Shaping a minibinder against a Mycobacteroides nitroreductase

The target was a deazaflavin-dependent nitroreductase from Mycobacteroides. Its site centered on a largely hydrophobic helix, bordered by loops and strands.

Target sequence: MPRGVGVLTTIGRKSGSPRVTYVKAVRDGDRAYLAAITGRHTLWVKNIQANPQVSLRLTDGTYSGAARPIAPGDPVYDAARERFCGVIHPFDYVENMFHRKGLPSRRKIIELHRAWFEGGAPLVVELDTRA

Starting binder, with 77 residues and three helices: MKKLIKKLIKKLKEVLEEVLKEPDKDDDTKEMIKDLKAIIDFLEAVLSGSVSVESVSYQYFLGRMADNDPAVIKFLQ

Computed backbone of the complex, before any changes:
């Protein structure tokens, strides 16, 4: 499992069937941070809004949890943004080239991810880490 | 998808060449070189059929392309 990657399973709001999505996911203790770069109309975000119970596969295992959107006034927002933006995957350099001119850099990737976090649909997953 | 991957590889190699020309590389630049090499190797492995379509890395790549769809279309043009 690559660093900063998660396998998210949501419950389809119409079908009730599991829907698997491969997302950027950054763990912070009993929480994981996600962001839908295309915003709140993203299918898996809509599924979460209808049913917040999710499964999230991370580097060290698969966890059940409750996902919720977060907004700038939420106590976790600033920490979620900082942690989410600070994790860089090699593929982020490809994405940077789609959206920024000139040579890529770690700074440009962090700025792009911050723009996506702030302009998209950021979420927190409260992981059930009780064995 | 092969056409996109070939174009990405070409562009990423051009970027890597430019970065390698820089004198006095700091730690961030050294990490970027490592990451650029890793993504080039991954994409070449996809073209050669060495990467399972069921792998997490491949599926994550597809998801990133789908999320960036308008920009990917523009990049191909």
């Amino acid at each position: 499992m690559p660093r900063g990657v998660g396998v998210l399973t949501t419950i389809g709001r119409k079908s009730g069937s599991p829907r698997v999505t491969y997302v950027k996911a950054v763990r912070d203790g009993d929480r994981a941070y996600l962001a839908a770069i295309t915003g709140r109309h993203t299918l898996w975000v809509k599924n979460i809004q209808a049913n917040p119970q999710v499964s999230l596969r991370l580097t060290d295992g698969t966890y059940s949890g409750a996902a919720r959107p977060i907004a700038p006034g939420d106590p976790v927002y600033d920490a979620a943004r900082e942690r989410f933006c600070g994790v860089i995957h090699p593929f982020d350099y490809v994405e940077n080239m789609f959206h920024r001119k000139g040579l890529p850099s770690r700074r440009k990737i962090i700025e792009l991810h911050r723009a996506w976090f702030e302009g998209g649909a950021p979420l927190v997953v409260e992981l059930d880490t009780r064995a | 998808m092969k056409k996109l991957i070939k174009k990405l590889i070409k562009k990423l190699k051009e970027v890597l060449e430019e970065v390698l020309k820089e004198p006095d590389k700091d730690d961030d630049t050294k990490e970027m070189i490592k990451d650029l090499k890793a993504i080039i190797d991954f994409l070449e492995a996809v073209l050669s059929g060495s990467v399972s379509v069921e792998s997490v890395s491949y599926q994550y790549f597809l998801g990133r392309m789908a999320d960036n769809d308008p920009a990917v279309i523009k990049f191909l043009q």

Binder helix 1 lay against target V94 and M97, helix 2 against target P90, Y93 and R106, and helix 3 stretched from target Y22 to F98. A script chose the mutations, all in the binder, and made each variant from the running best. All structures and binding effects here were computed, and none was tested experimentally.

The first variant, Y60I, replaced a tyrosine nestled against target V5, Y22, V23 and H89. It came out far behind in the prediction. Isoleucine reached target M1, P2 and F91 but lost V23 and H89, suggesting that the longer aromatic side chain fitted this patch better.

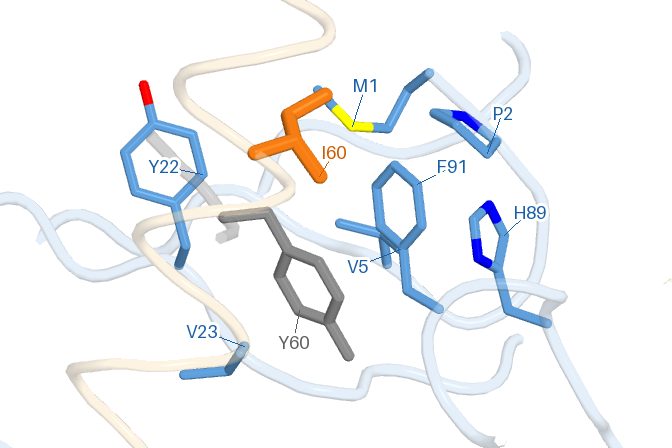
Y60I, with the old side chain gray, the new one orange and target residues, including V5, Y22, V23 and H89, blue. These views use one predicted model apiece and draw its polar contacts as dashes; the discussion ignores those that don't recur across predictions.

Next came M32G, D35Y and N68L. Binder M32 had touched target Y93 and P104, binder D35 target P90 and Y93, and binder N68 had hydrogen-bonded to target E95 and H99. The predicted effect was negative. Tyrosine kept the aspartate's neighbors, but glycine only grazed the target and leucine could not make the hydrogen bonds, both plausible costs.

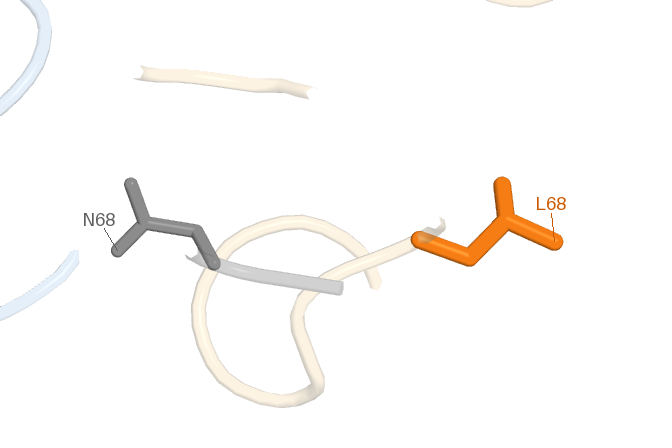
N68L, with the old binder laid onto the new pose.

L8Y, E18Q, Q59N and F75W changed residues resting on target V94 and F98, on L103, on Y22 and on F98, respectively. Together they were predicted to impair binding. Binder positions 71, 72 and 75 all lost target F98, perhaps because the bulkier rings disturbed the packing around it.

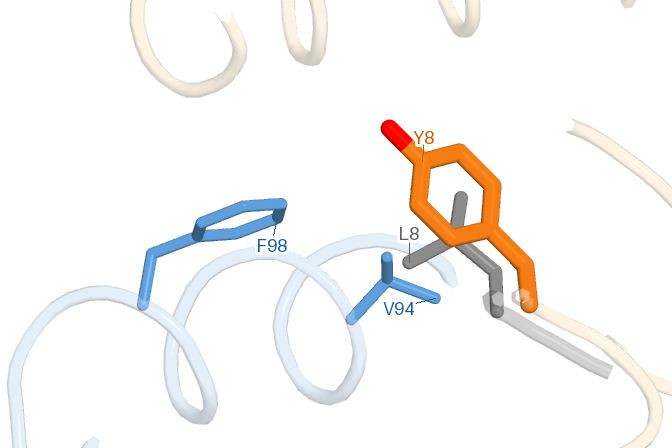
L8Y beside target V94 and F98.

E18D, D28A, L36K and F75I altered a salt bridge from binder D28 to target R106, along with contacts to target L103, Y93 and F98. The set was predicted to be very harmful, and the binder could not be placed reliably. Losing the bridge or putting lysine into a hydrophobic contact may have been responsible.

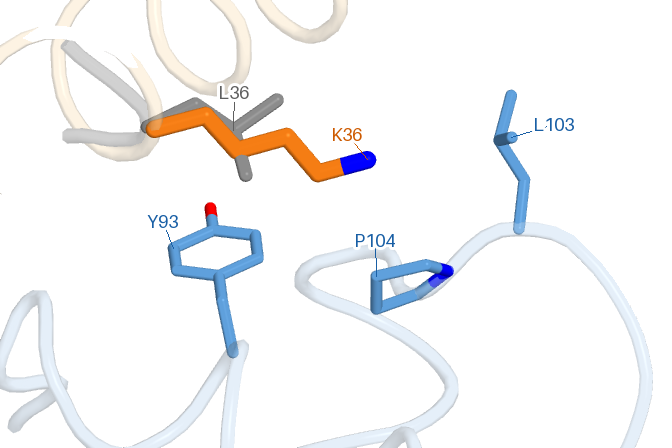
L36K with target Y93, L103 and P104.

D28H, R64A and D67V replaced the salt-bridge partners of target R106 and E95 and a residue touching target I37. The predicted effect was strongly negative. Both bridges vanished, binder N68 lost its hydrogen bonds, and binder D69 approached target E95, probably adding repulsion.

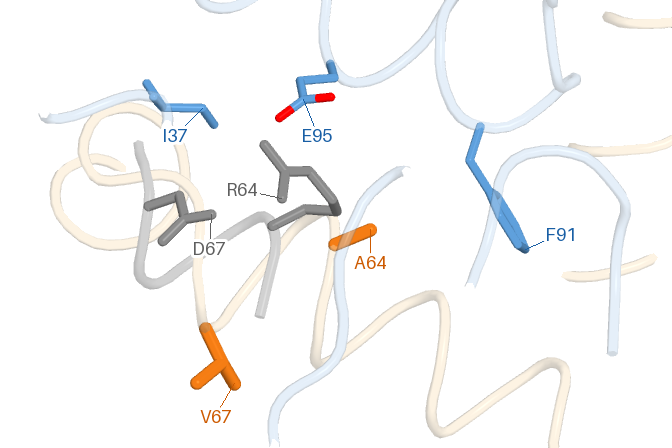
R64A and D67V with target I37, F91 and E95.

M32P and D67S changed the methionine on target Y93 and P104 and the aspartate on target I37. This pair came out behind in the prediction. Serine kept its contact, whereas proline lost target P104 and may have distorted helix 2.

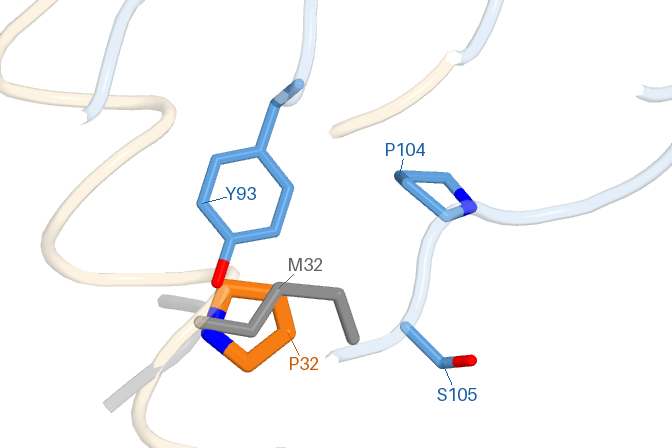
M32P with target Y93, P104 and S105.

D35Y, V56P, Y60N and R64F involved one residue beside target P90 and Y93, two on target Y22, and the arginine paired with target E95. They were predicted to be harmful. Phenylalanine met target F91, E95 and F98, which apparently did not offset the missing salt bridge and thinner packing around target Y22.

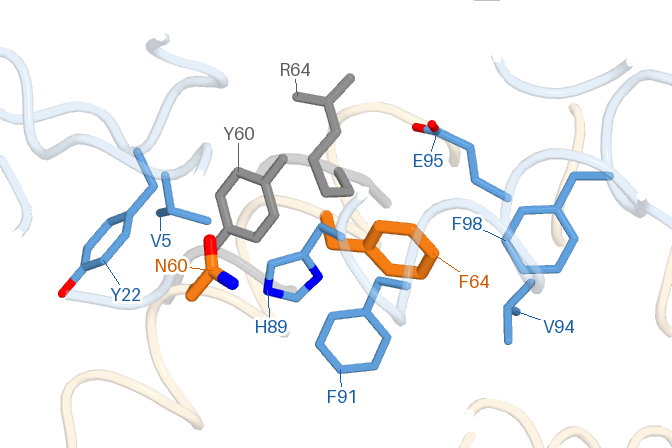
Y60N and R64F with target residues including Y22, F91, E95 and F98.

L12I, I39F, Y60I and R64Y spanned all three helices, at positions touching target V94 and M97, P90 and F91, the Y22 patch, and E95, respectively. Predicted binding was greatly impaired. The binder shifted, and positions 60 and 64 merely brushed target Y22, suggesting that helix 3 had lost its anchors.

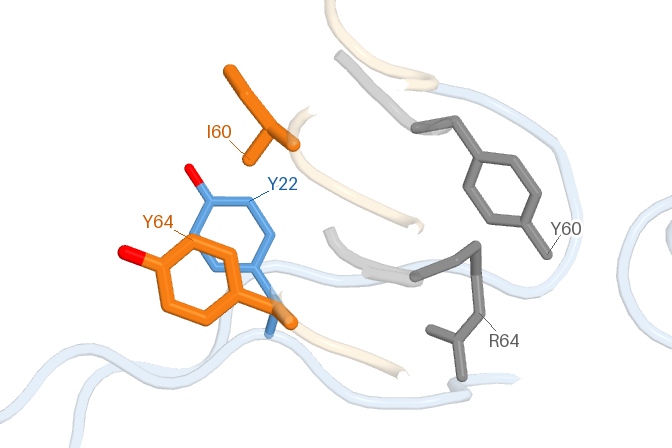
Y60I and R64Y near target Y22, with the old binder laid onto the new pose.

F61M exchanged a ring lying against target F91 for a flexible hydrophobic chain. It was predicted to improve binding and replaced the starting design as the running best. Methionine touched the same residue, so the contacts alone do not explain the gain.

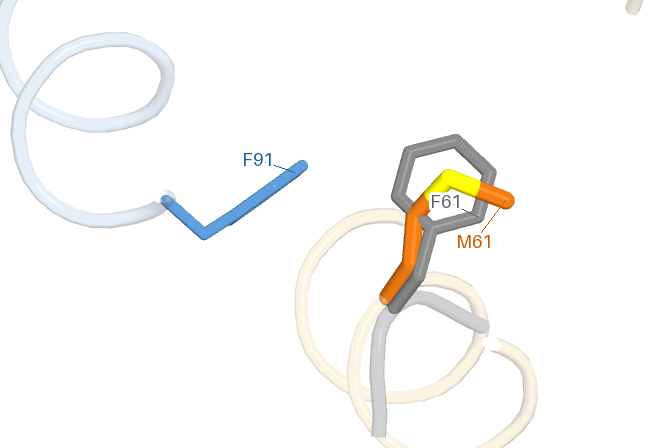
F61M beside target F91.

L12R, I39L, R64Y and N68Y changed two hydrophobic residues around target V94 and two polar partners of target E95. The variant fell far behind in the prediction. Arginine hydrogen-bonded to the backbone of target Y93, and both tyrosines reached target W116. However, the salt bridge and hydrogen bonds to target E95 and H99 were gone, and may have mattered more.

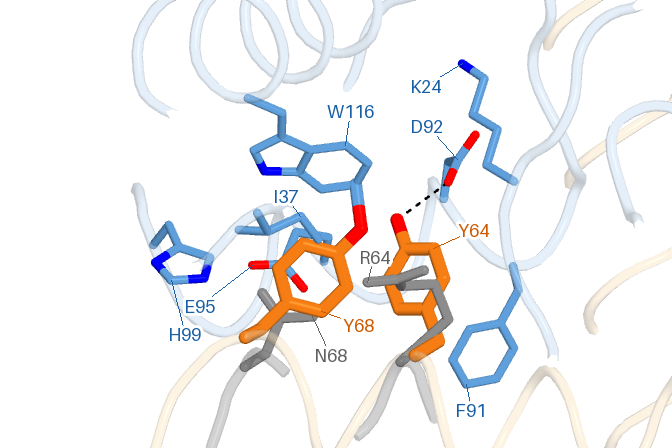
N68Y and R64Y with target residues including D92, E95, H99 and W116.

In helix 1, K11L and V15S replaced a lysine on target M97 and a valine on target L103 and P104. The predicted effect was positive, and both were carried forward. Leucine kept target M97 and serine kept P104. A nonpolar side chain plausibly suits methionine better, though neither mutation was tried alone.

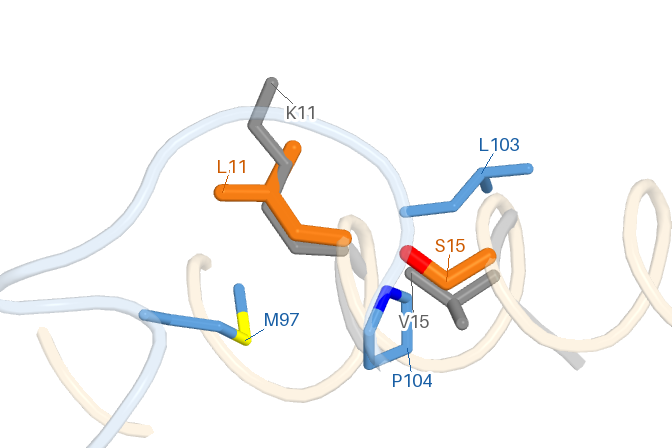
V15S and K11L with target M97, L103 and P104.

L12F, D35E, A71K and V72F followed. In the running best, binder L12 touched target M97, binder D35 formed a salt bridge with target R3, and the other two met target F98. The combination was predicted to impair binding. Glutamate bonded to target Y93 and R106, but lysine lost F98. Helix 1 also shed several contacts, possibly to accommodate the larger binder F12.

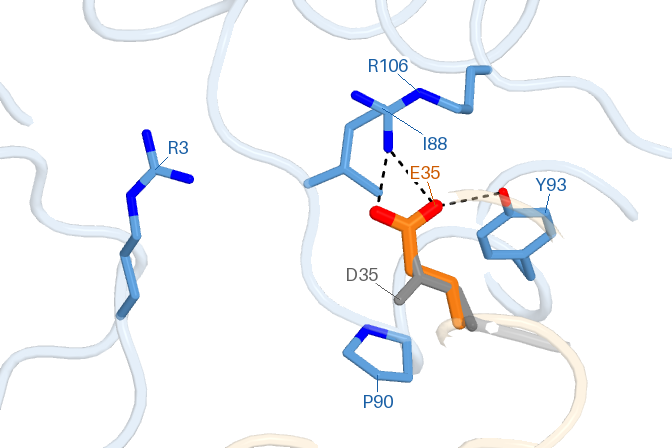
D35E with target R3, I88, P90, Y93 and R106.

A71P and V72I changed two neighbors of target F98. Their predicted effect was negative. Isoleucine held its contact, while proline only skimmed the ring and, lacking a backbone hydrogen-bond donor, may have unsettled helix 3.

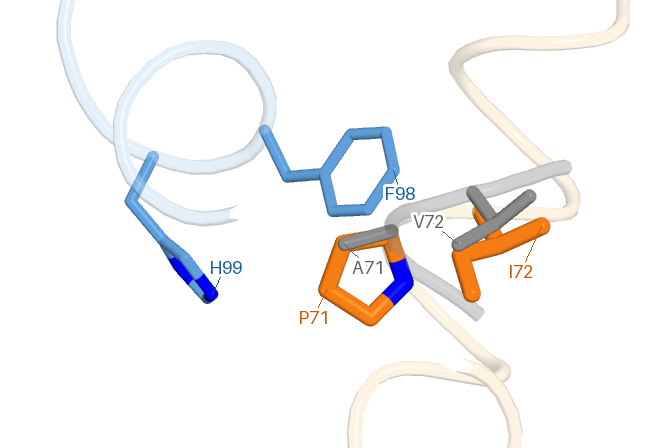
V72I and A71P with target F98 and H99.

L8S, D35E and M65F replaced a leucine on target V94 and F98, the aspartate paired with target R3, and a methionine on target F91. This variant came out ahead in the prediction and became the running best. Serine made little contact, but the longer glutamate hydrogen-bonded to target Y93 and bridged to R106, while phenylalanine spanned target F91 and F98. Either gain could have helped, although D35E had also appeared in a losing combination.

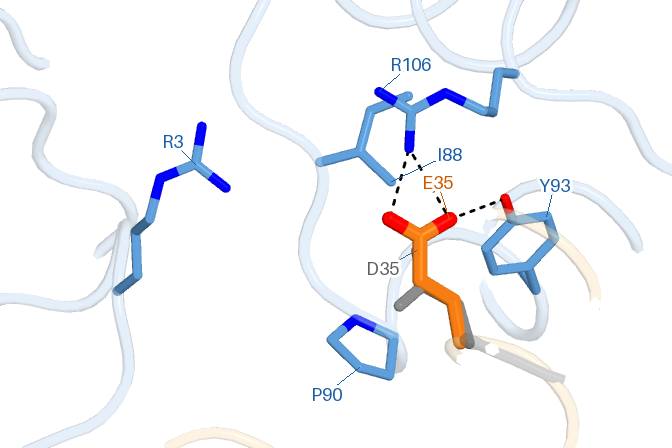
D35E among target R3, I88, P90, Y93 and R106.

S8D and D28V altered the serine lightly touching target V94 and M97 and the aspartate bridging to target R106. They were predicted to be very harmful, and no dependable binding arrangement emerged. Placing a charge by a hydrophobic patch and removing one beside an arginine were both likely liabilities.

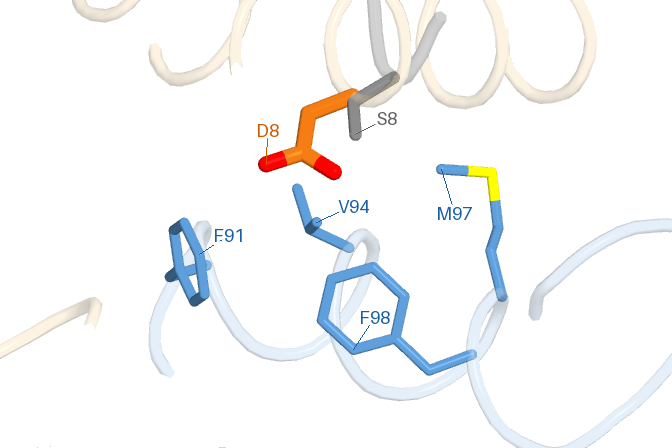
S8D near target F91, V94, M97 and F98, with the variant laid onto the earlier design's pose.

S8N, E31I and E35Q changed that same serine and two glutamates, the first resting on target R106 and the second bonded to target Y93 and R106. The result came out far behind in the prediction, with the binder's placement uncertain. Neutralizing the salt-bridge partner at position 35 was one possible cause.

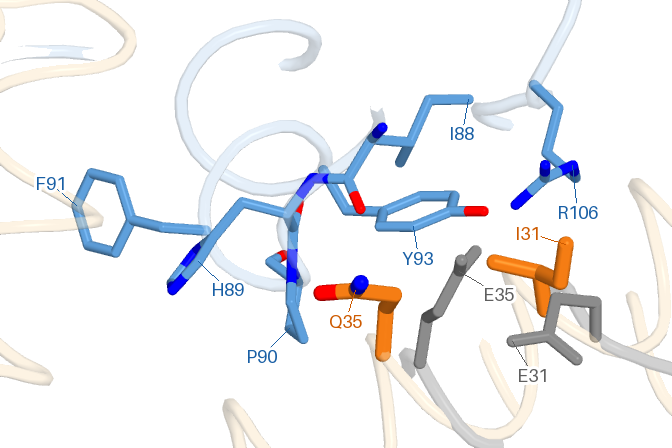
E35Q and E31I near target P90, Y93 and R106, with the variant laid onto the earlier design's pose.

Among the residues changed by V19Q, E31A, G63Q and A66R, only binder E31 had a steady contact, with target R106. The set was predicted to be helpful and was kept. Alanine preserved that contact, suggesting that a charge there was dispensable. Binder Q63 gained packing against target T21 and Y22, a possible source of the improvement, while positions 19 and 66 still had no lasting partner.

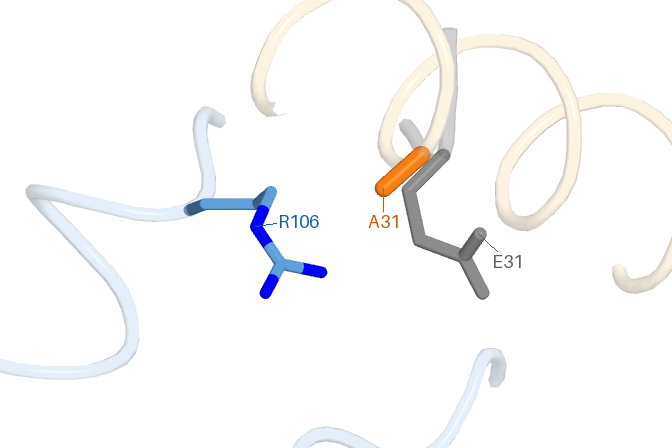
E31A beside target R106.

That variant was the best overall and came out far ahead of the start in the prediction. It carried L8S, K11L, V15S, V19Q, E31A, D35E, F61M, G63Q, M65F and A66R.

Final sequence: MKKLIKKSIKLLKESLEEQLKEPDKDDDTKAMIKELKAIIDFLEAVLSGSVSVESVSYQYMLQRFRDNDPAVIKFLQ

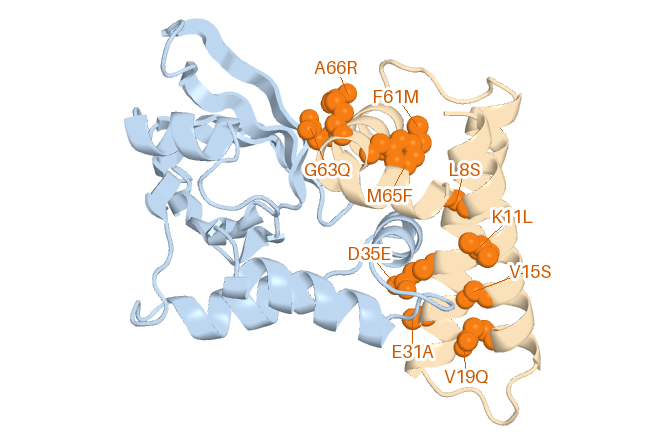
The final complex, with the target pale blue, the binder pale orange and side chains that differ from the start as orange spheres.

For this target, the predictions favor a hydrophobic center with specific polar partners around it. Binder L11, L12, M32, L36 and I39 covered target P90, Y93, V94 and M97, while binder M61, F65, A71, V72 and F75 covered target F91 and F98. The patch around target Y22 favored tyrosine at binder position 60, with V56, Q59 and Q63 alongside. Only the preferences at positions 60 and 61 were isolated by single mutations, so the rest are inferences from combinations.

The favored polar arrangement has acidic binder D28 and E35 facing target R106, binder R64 pairing with target E95, and binder N68 hydrogen-bonding to target E95 and H99. The predictions argue against trading those bonds for extra bulk, putting proline or glycine at helical contact positions, and adding charges at binder positions 8, 12, 36 or 71, which face largely hydrophobic target surface.